# Binder edits against a TY-Chap domain

The target is a TY-Chap central domain-containing protein from Myxococcota.

Target sequence: MSKDAASAARVSIARIEQTLADSPAFVRVEPRFYVVRQGTAYIYIQILPWEPDRAVVRFVAQLVRGVEMTPDLAMKLLRMNARLRFGAFGYVAQGACVVLVHTLLGGETLDPDEILAALRDMSVIADEYDDRIFEEFGGHRMQDLIDASAASEFFDDTVHPRDWSDA

Starting binder sequence: ESYLSRSIDYVSGLDENPDEESRENIKNIILKLVFGLSEIMPDEEEYKDFAKKFKKYKNNPKKFAELLKEIAEKVNEDDLDEVLGV

Here is the predicted structure of the unmutated complex.
């Protein structure tokens, strides 16, 4: 843990946890790693160092795993990126995983409204497009893989997803 | 030292009936692996098999440590650390 993690990361941790801690759909794995279930999507949140005294807050939704990158898929993702309000689709080659990624500045400027807007928007896009990508290009929807794993049992799914997303 | 190596060391030292704090730590290991391995484990059936075994062995530290060692043989630990931000 560097000096930068102690200052900017600490503010970011406090802001994330203040914004989300009362939600049963929010799991704190450790102060710099969180997972939120929003709708059917799982979005993980990382607080990462950036420059000597700053941090970023990175949101990642995994959509489809085990899908080959083809020119058609690549073009589709690029075209969709031009229309997104937040974030961008990406591809992680090692797991053949299509992801949606969004990054906010951490520290004193980290705004609770931006955290909630990112989670809400990413969940809508992830839920809509994981089906579309899976149906056209194959692979496995990441929501199904996570739901089949031990991870799903750590989330309380009795709370309606919209109860905390209306902030 | 890598996140996976530290997790193996930690779990290998646990009693067969871990206390609440140790069970919470195992939960956190499972959560990080489920999300981290998805991006760096190329074999789809192996990923699914590991994910199921996390559920099966979460209360059996000896078997869980053996599973983590098996994972360590199949993934690049630096890639896992990068994905997890460690």
């Amino acid at each position: 843990m560097s000096k930068d993690a102690a200052s900017a990361a600490r503010v970011s941790i406090a802001r994330i946890e203040q914004t989300l801690a009362d939600s049963p759909a929010f799991v704190r794995v450790e102060p710099r790693f969180y997972v939120v279930r929003q709708g059917t999507a799982y979005i993980y949140i990382q607080i990462l160092p950036w420059e000597p005294d700053r941090a970023v807050v990175r949101f990642v939704a995994q959509l489809v795993r085990g899908v080959e990158m083809t020119p058609d898929l690549a073009m589709k993702l690029l075209r969709m990126n031009a229309r997104l309000r937040f974030g961008a689709f990406g591809y992680v080659a090692q797991g053949a995983c299509v992801v949606l990624v969004h990054t906010l500045l951490g520290g004193e400027t980290l705004d609770p409204d931006e955290i909630l807007a990112a989670l809400r928007d990413m969940s809508v896009i992830a839920d809509e497009y994981d089906d579309r990508i899976f149906e056209e290009f194959g692979g496995h929807r990441m929501q199904d893989l996570i739901d089949a794993s031990a991870a799903s049992e750590f989330f309380d799914d009795t709370v309606h997803p919209r109860d905390w997303s209306d902030a | 030292e890598s996140y996976l190596s530290r997790s193996i060391d930690y779990v290998s030292g646990l009693d067969e009936n871990p206390d609440e704090e140790s069970r919470e730590n195992i939960k956190n290991i499972i959560l990080k692996l489920v999300f981290g391995l998805s991006e760096i484990m190329p074999d789809e059936e192996e990923y699914k098999d590991f994910a199921k075994k996390f559920k099966k062995y979460k209360n059996n530290p000896k078997k869980f440590a053996e599973l983590l060692k098996e994972i360590a043989e199949k993934v690049n630990e630096d890639d896992l650390d990068e994905v997890l931000g460690v």

Every structure and every effect on binding described here is a computed prediction, not a measurement.

## Trial 1: L31E + F35V

Does L31E + F35V tend to improve or spoil predicted binding?

Result: It tends to spoil it, so the starting binder remains the working design. In binder helix 2, Glu31 trades leucine's contacts with target Ala151 and Phe154 for Phe155. Binder Val35 loses target Val35 and Ile146 while reaching Phe33. This pair alone cannot show which edit is responsible.

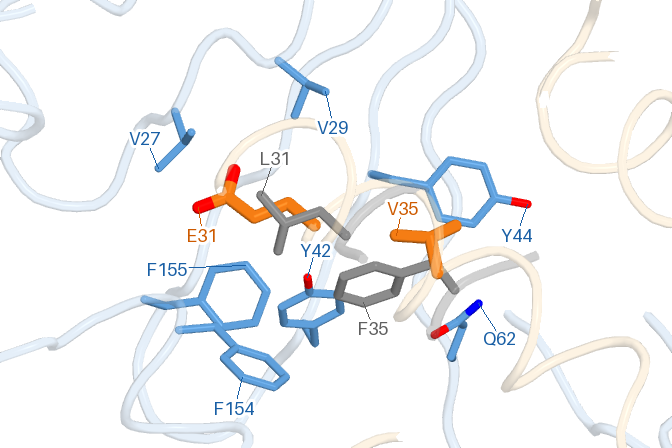
L31E + F35V, with old side chains gray, new ones orange, and target residues including Val29, Tyr44 and Phe154 blue. Dashes in these pictures mark polar contacts in a single prediction; the description keeps to bonds found in a majority of the models.

## Trial 2: L31D + I40N

Assume L31D + I40N is introduced. Is binding predicted to drop?

Result: No, it is predicted to stay about level, and neither edit is kept. Binder Asp31 retains target Val29 and Phe154 but loses Ala151. Binder position 40 only grazes target Gln94 and Gly95 with either side chain.

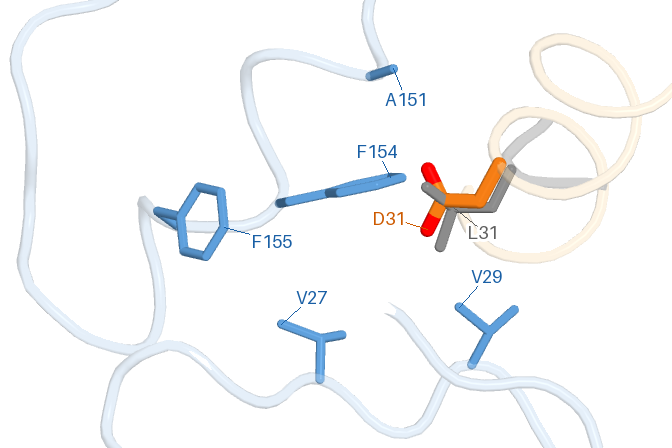
L31D beside target Val29, Ala151 and Phe154.

## Trial 3: N28K + I40V

How does N28K + I40V alter recognition of the target?

Result: Predicted recognition improves, and both edits enter the working design. Binder Asn28 hydrogen-bonds to the target backbone at Val29, whereas Lys28 bonds at Arg28 and also reaches Phe154. Binder Val40 stays peripheral, so lysine's longer reach is a plausible, though unisolated, cause.

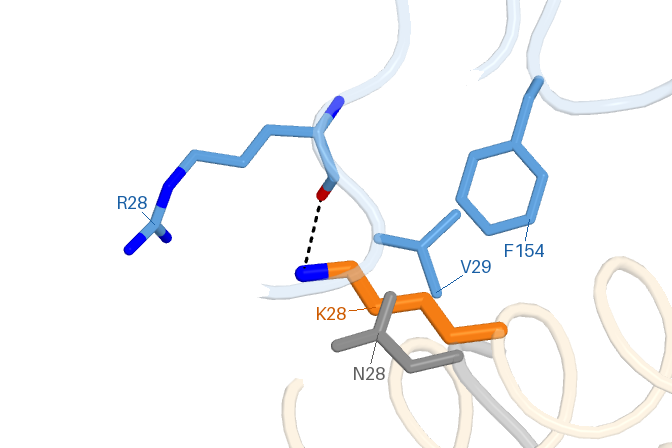
N28K beside target Arg28, Val29 and Phe154.

## Trial 4: M41R + N76D

Which is predicted to bind more tightly, M41R + N76D or the working design?

Result: Neither; they look equivalent, and the edits are dropped. Both lie in binder loops. Position 41 bonds to target Arg65 through its backbone, which arginine preserves, and position 76 has no lasting target contact before or after.

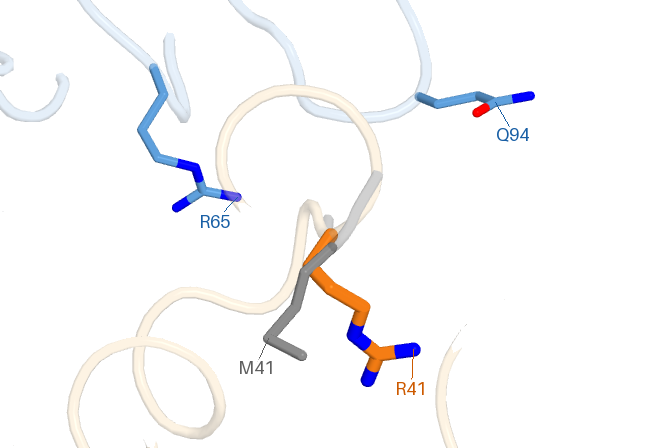
M41R beside target Arg65 and Gln94.

## Trial 5: F35Y + K55I

Does F35Y + K55I make the binder less effective?

Result: Yes, it is predicted to be far less effective and is discarded. Binder Tyr35 exchanges target Val35, Tyr42 and Ile146 for Phe33 and Val60, while binder Glu39 loses its hydrogen bond to target Tyr44. The added hydroxyl may fit poorly here, although binder Ile55, which adds contacts with target Ala148 and Ser149, could also contribute.

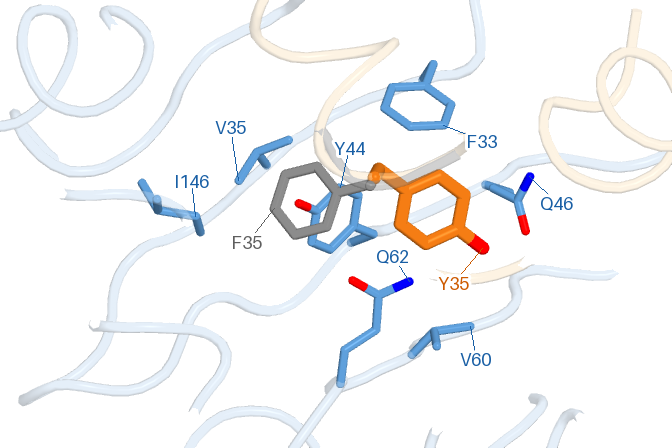
F35Y beside target Phe33, Tyr44, Val60 and Gln62.

## Trial 6: K48T + L84A

Is K48T + L84A worth synthesizing for tighter binding?

Result: Probably not; predicted binding looks unchanged, and the working design stands. Binder Lys48 only brushes the target, and Thr48 makes no steady contact. Binder Ala84 gives up target Phe33 and a backbone hydrogen bond to Gln46, suggesting these helix 5 contacts are dispensable.

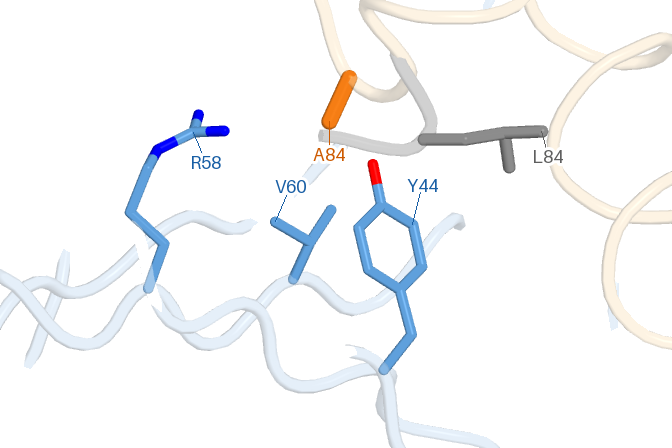
L84A near target Tyr44, Arg58 and Val60, with the old binder overlaid on the new pose.

## Trial 7: K28W + E39W

Is K28W + E39W expected to improve or spoil binding?

Result: It is expected to spoil it, so neither edit stays. Binder Trp28 loses the bond to target Arg28's backbone. Binder Trp39 still touches target Val92 but lacks glutamate's hydrogen bonds to Tyr44, Gln62 and Gly95. Aromatic bulk appears a poor substitute for these polar links.

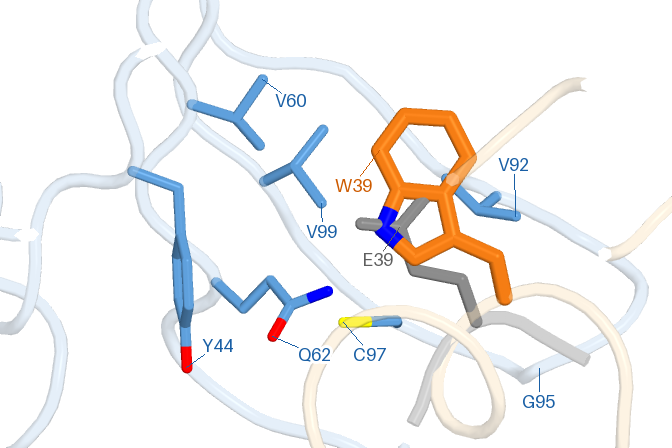
E39W beside target Tyr44, Gln62, Val92 and Gly95.

## Trial 8: S38E + E39H

With S38E + E39H in place, is binding predicted to drop?

Result: Yes, it is predicted to drop sharply, and the pair is rejected. Binder Glu38 lies against target Gln62 and Cys97 without serine's hydrogen bond to Gln62, and binder His39 keeps only target Val92. Crowding at 38 and lost bonds at 39 may both matter.

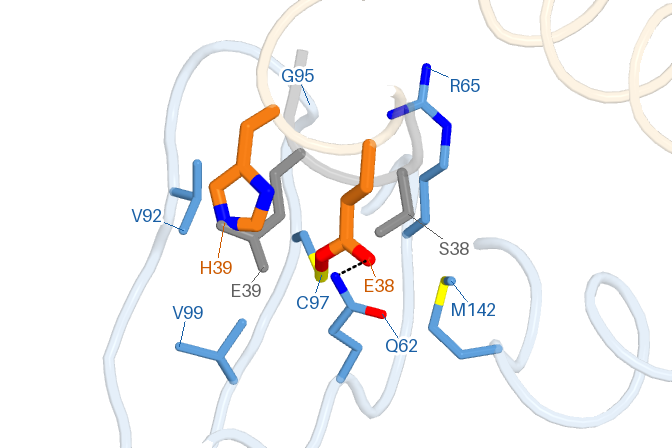
S38E + E39H beside target Gln62, Val92, Cys97 and Met142.

## Trial 9: F35V

How does F35V alone alter recognition?

Result: Modelled recognition improves, and the edit joins the working design. Binder Val35 keeps target Tyr44 and its backbone bond to Gln62 but sheds phenylalanine's other packing. The contacts do not explain the gain; a smaller side chain may simply seat more easily. This points to L31E as the liability in trial 1, although the background differs.

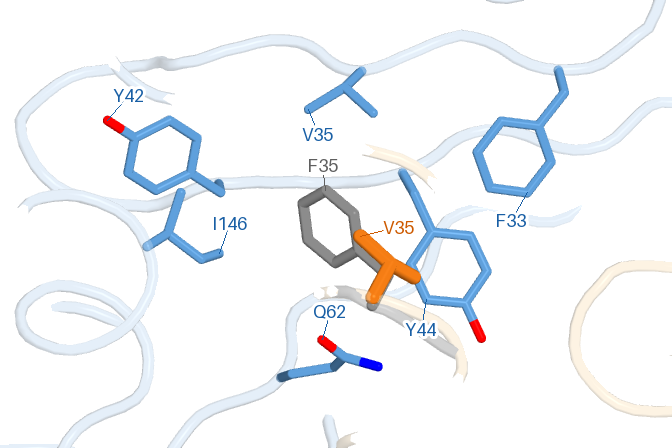
F35V beside target Tyr42, Tyr44, Gln62 and Ile146.

## Trial 10: K32T + Y47D

Compare K32T + Y47D with the working design: which has tighter predicted binding?

Result: The working design does, and it stays. Binder Thr32 loses lysine's salt bridge to target Glu30 and its contact with Phe33. In helix 3, binder Asp47 gains a salt bridge to target Arg65 but leaves Leu145, while binder Glu44 loses its own bridge to that arginine. The new charge pair seems merely to replace an old one.

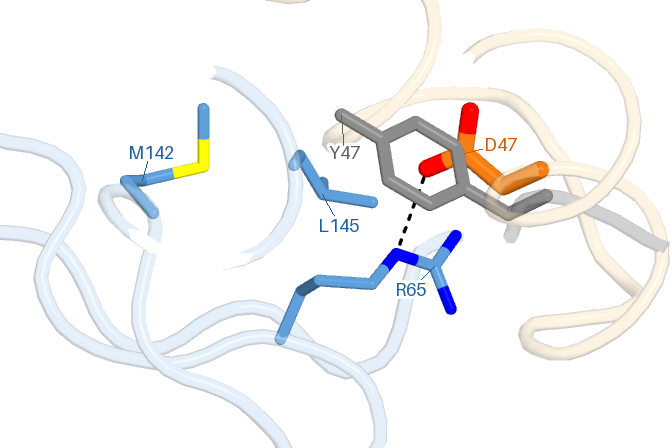
Y47D beside target Arg65, Met142 and Leu145.

## Trial 11: S38A + A51L

Does S38A + A51L render the binder less effective?

Result: No, it is predicted to be more effective, and both edits are carried forward. Binder Ala38 loses the hydrogen bond to target Gln62 but retains Met142 and its backbone bond to Arg65. Binder Leu51 reaches target Leu145 and Ser149, where alanine has no steady contact. Added hydrophobic packing may help, but neither edit is tested alone.

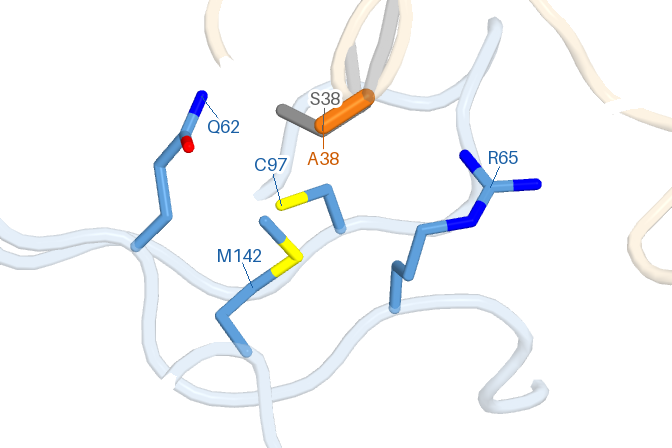
S38A beside target Gln62, Arg65 and Met142.

## Trial 12: L84H

If the goal is tighter binding, is L84H worth making?

Result: Probably not; computed binding is about the same, so leucine stays. Binder His84 keeps the backbone bond to target Gln46 and loses Phe33, again suggesting that this side chain matters little.

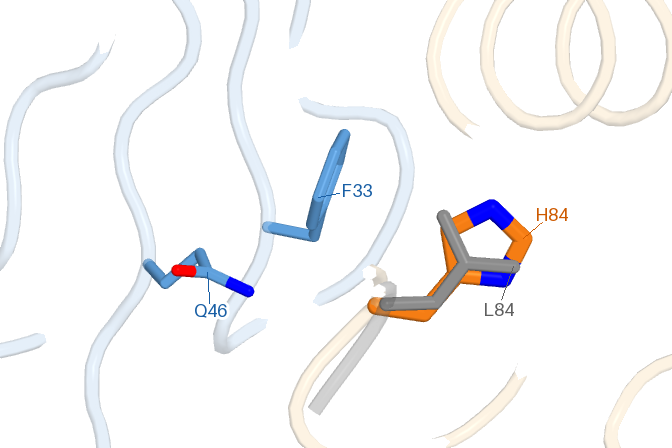
L84H beside target Phe33 and Gln46.

## Trial 13: K28F + A38H

Does K28F + A38H tend to help or harm predicted binding?

Result: It tends to harm it, and the pair is set aside. Binder Phe28 retains target Val29 and Phe154, but its ring cannot replace lysine's hydrogen bond to Arg28. Binder His38 adds packing against target Gln62, Arg65 and Cys97, possibly crowding a site that suits alanine.

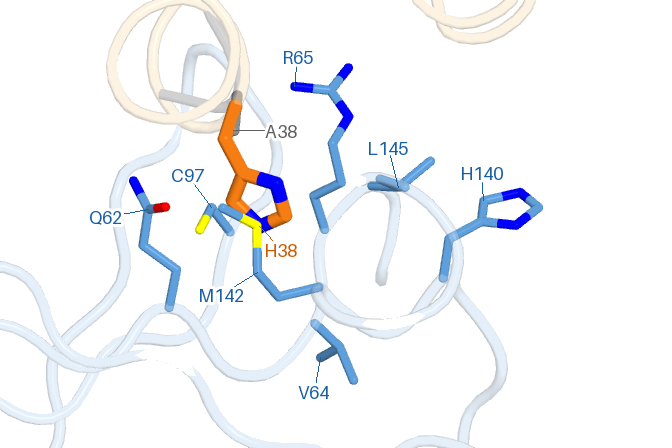
A38H beside target Gln62, Arg65, Cys97 and Met142.

## Trial 14: K28V + P42Q

Suppose K28V + P42Q is introduced. Is binding predicted to fall?

Result: Yes, it is predicted to fall, so the working design is unchanged. The short binder Val28 loses target Arg28 and Phe154, keeping only Val29. In the binder loop, Gln42 turns proline's glancing contact into a backbone hydrogen bond with target Gln94, apparently without compensating.

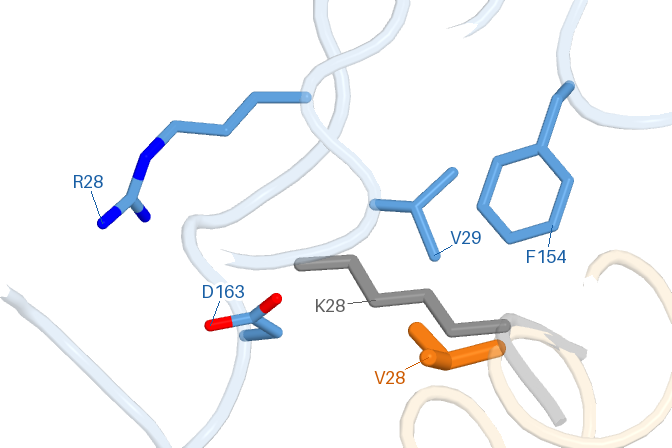
K28V beside target Arg28, Val29 and Phe154.

## Trial 15: K28E + K48Y

What does K28E + K48Y do to recognition?

Result: Predicted recognition worsens greatly, and neither edit is kept. Binder Glu28 loses the bond to target Arg28's backbone and may be repelled by nearby target Glu30. Binder Tyr48 keeps target Leu145 and gains Ala148 but gives up lysine's hydrogen bond to His140. Either edit could drive the decline.

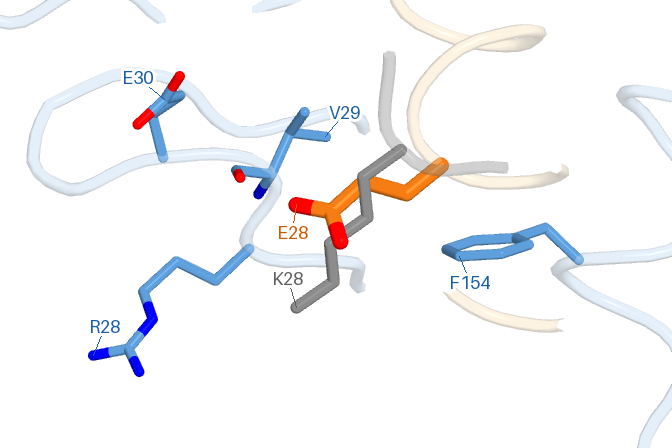
K28E beside target Arg28, Val29, Glu30 and Phe154.

## Trial 16: E24F

Which is expected to bind more tightly, E24F or the working design?

Result: Neither; they look equivalent, so glutamate stays. Binder position 24 rests against target Phe154 with either side chain, and the aromatic ring brings no evident advantage.

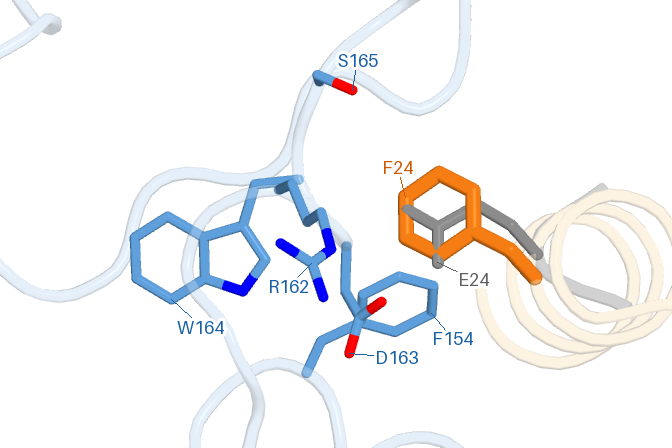
E24F beside target Phe154, Arg162 and Trp164.

## Trial 17: K27Y + A38Q

Does K27Y + A38Q leave the binder less effective?

Result: Yes, predicted binding is far weaker, and the pair is dropped. Binder Tyr27 keeps target Phe154 but loses the salt bridge to Glu153. Binder Gln38 adds hydrogen bonds to target Gln62 and the Met142 backbone, yet binder Lys48 loses target His140. Accommodating glutamine may cost more than its new bonds return, though the edits are not separated.

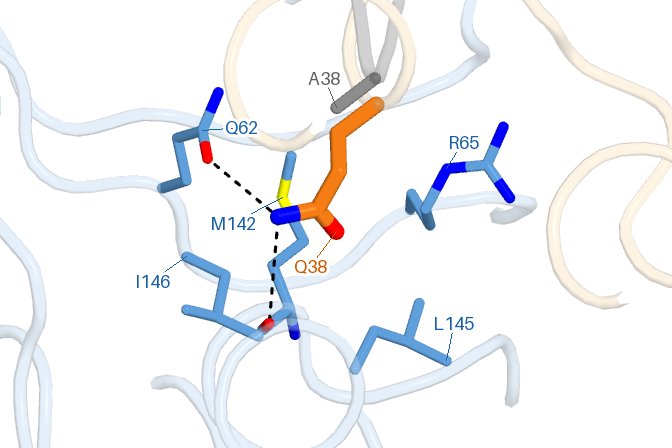
A38Q beside target Gln62, Arg65, Met142 and Leu145.

## The design with N28K + F35V + S38A + I40V + A51L

The best design overall comes from trial 11. Its modelled interface is confident, and its predicted binding is far better than the starting binder's.

Final sequence: ESYLSRSIDYVSGLDENPDEESRENIKKIILKLVVGLAEVMPDEEEYKDFLKKFKKYKNNPKKFAELLKEIAEKVNEDDLDEVLGV

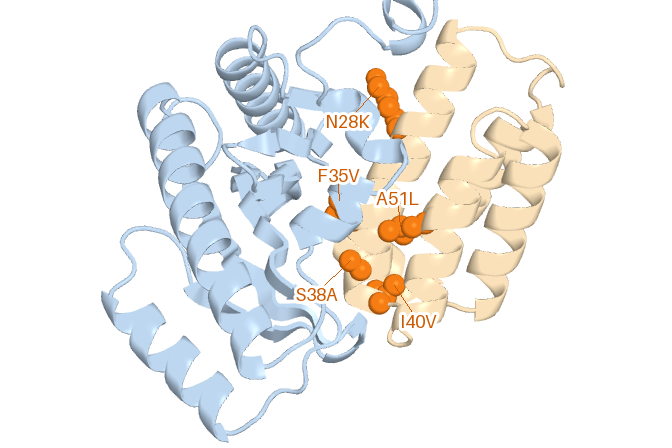
The whole final complex, with the target pale blue, the binder pale orange, and side chains that differ from the start as orange spheres.

## What this target wants from a binder

The predictions favor an interface built on binder helix 2, with compact residues at its centre: valine at 35 against target Tyr44, and alanine at 38 against target Met142. They favor keeping binder Glu39 for hydrogen bonds to target Tyr44 and Gln62, and binder Leu31 for the hydrophobic patch around target Val29 and Phe154. Binder lysines at 27, 28 and 32 link to target Glu153, the Arg28 backbone and Glu30, respectively.

On binder helix 3, the favored design covers target Leu145 with Tyr47 and Leu51, and pairs binder Glu44 with target Arg65. Binder positions 24, 41, 76 and 84 tolerate the replacements tried.

The predictions disfavor variants with larger residues at 38, tyrosine at 35, aromatic residues at 39, or replacements for Lys28. These warnings come from paired edits, and among the improvements only F35V is isolated. Overall, the predictions appear to favor a snug fit that preserves polar links over extra bulk that merely adds contacts.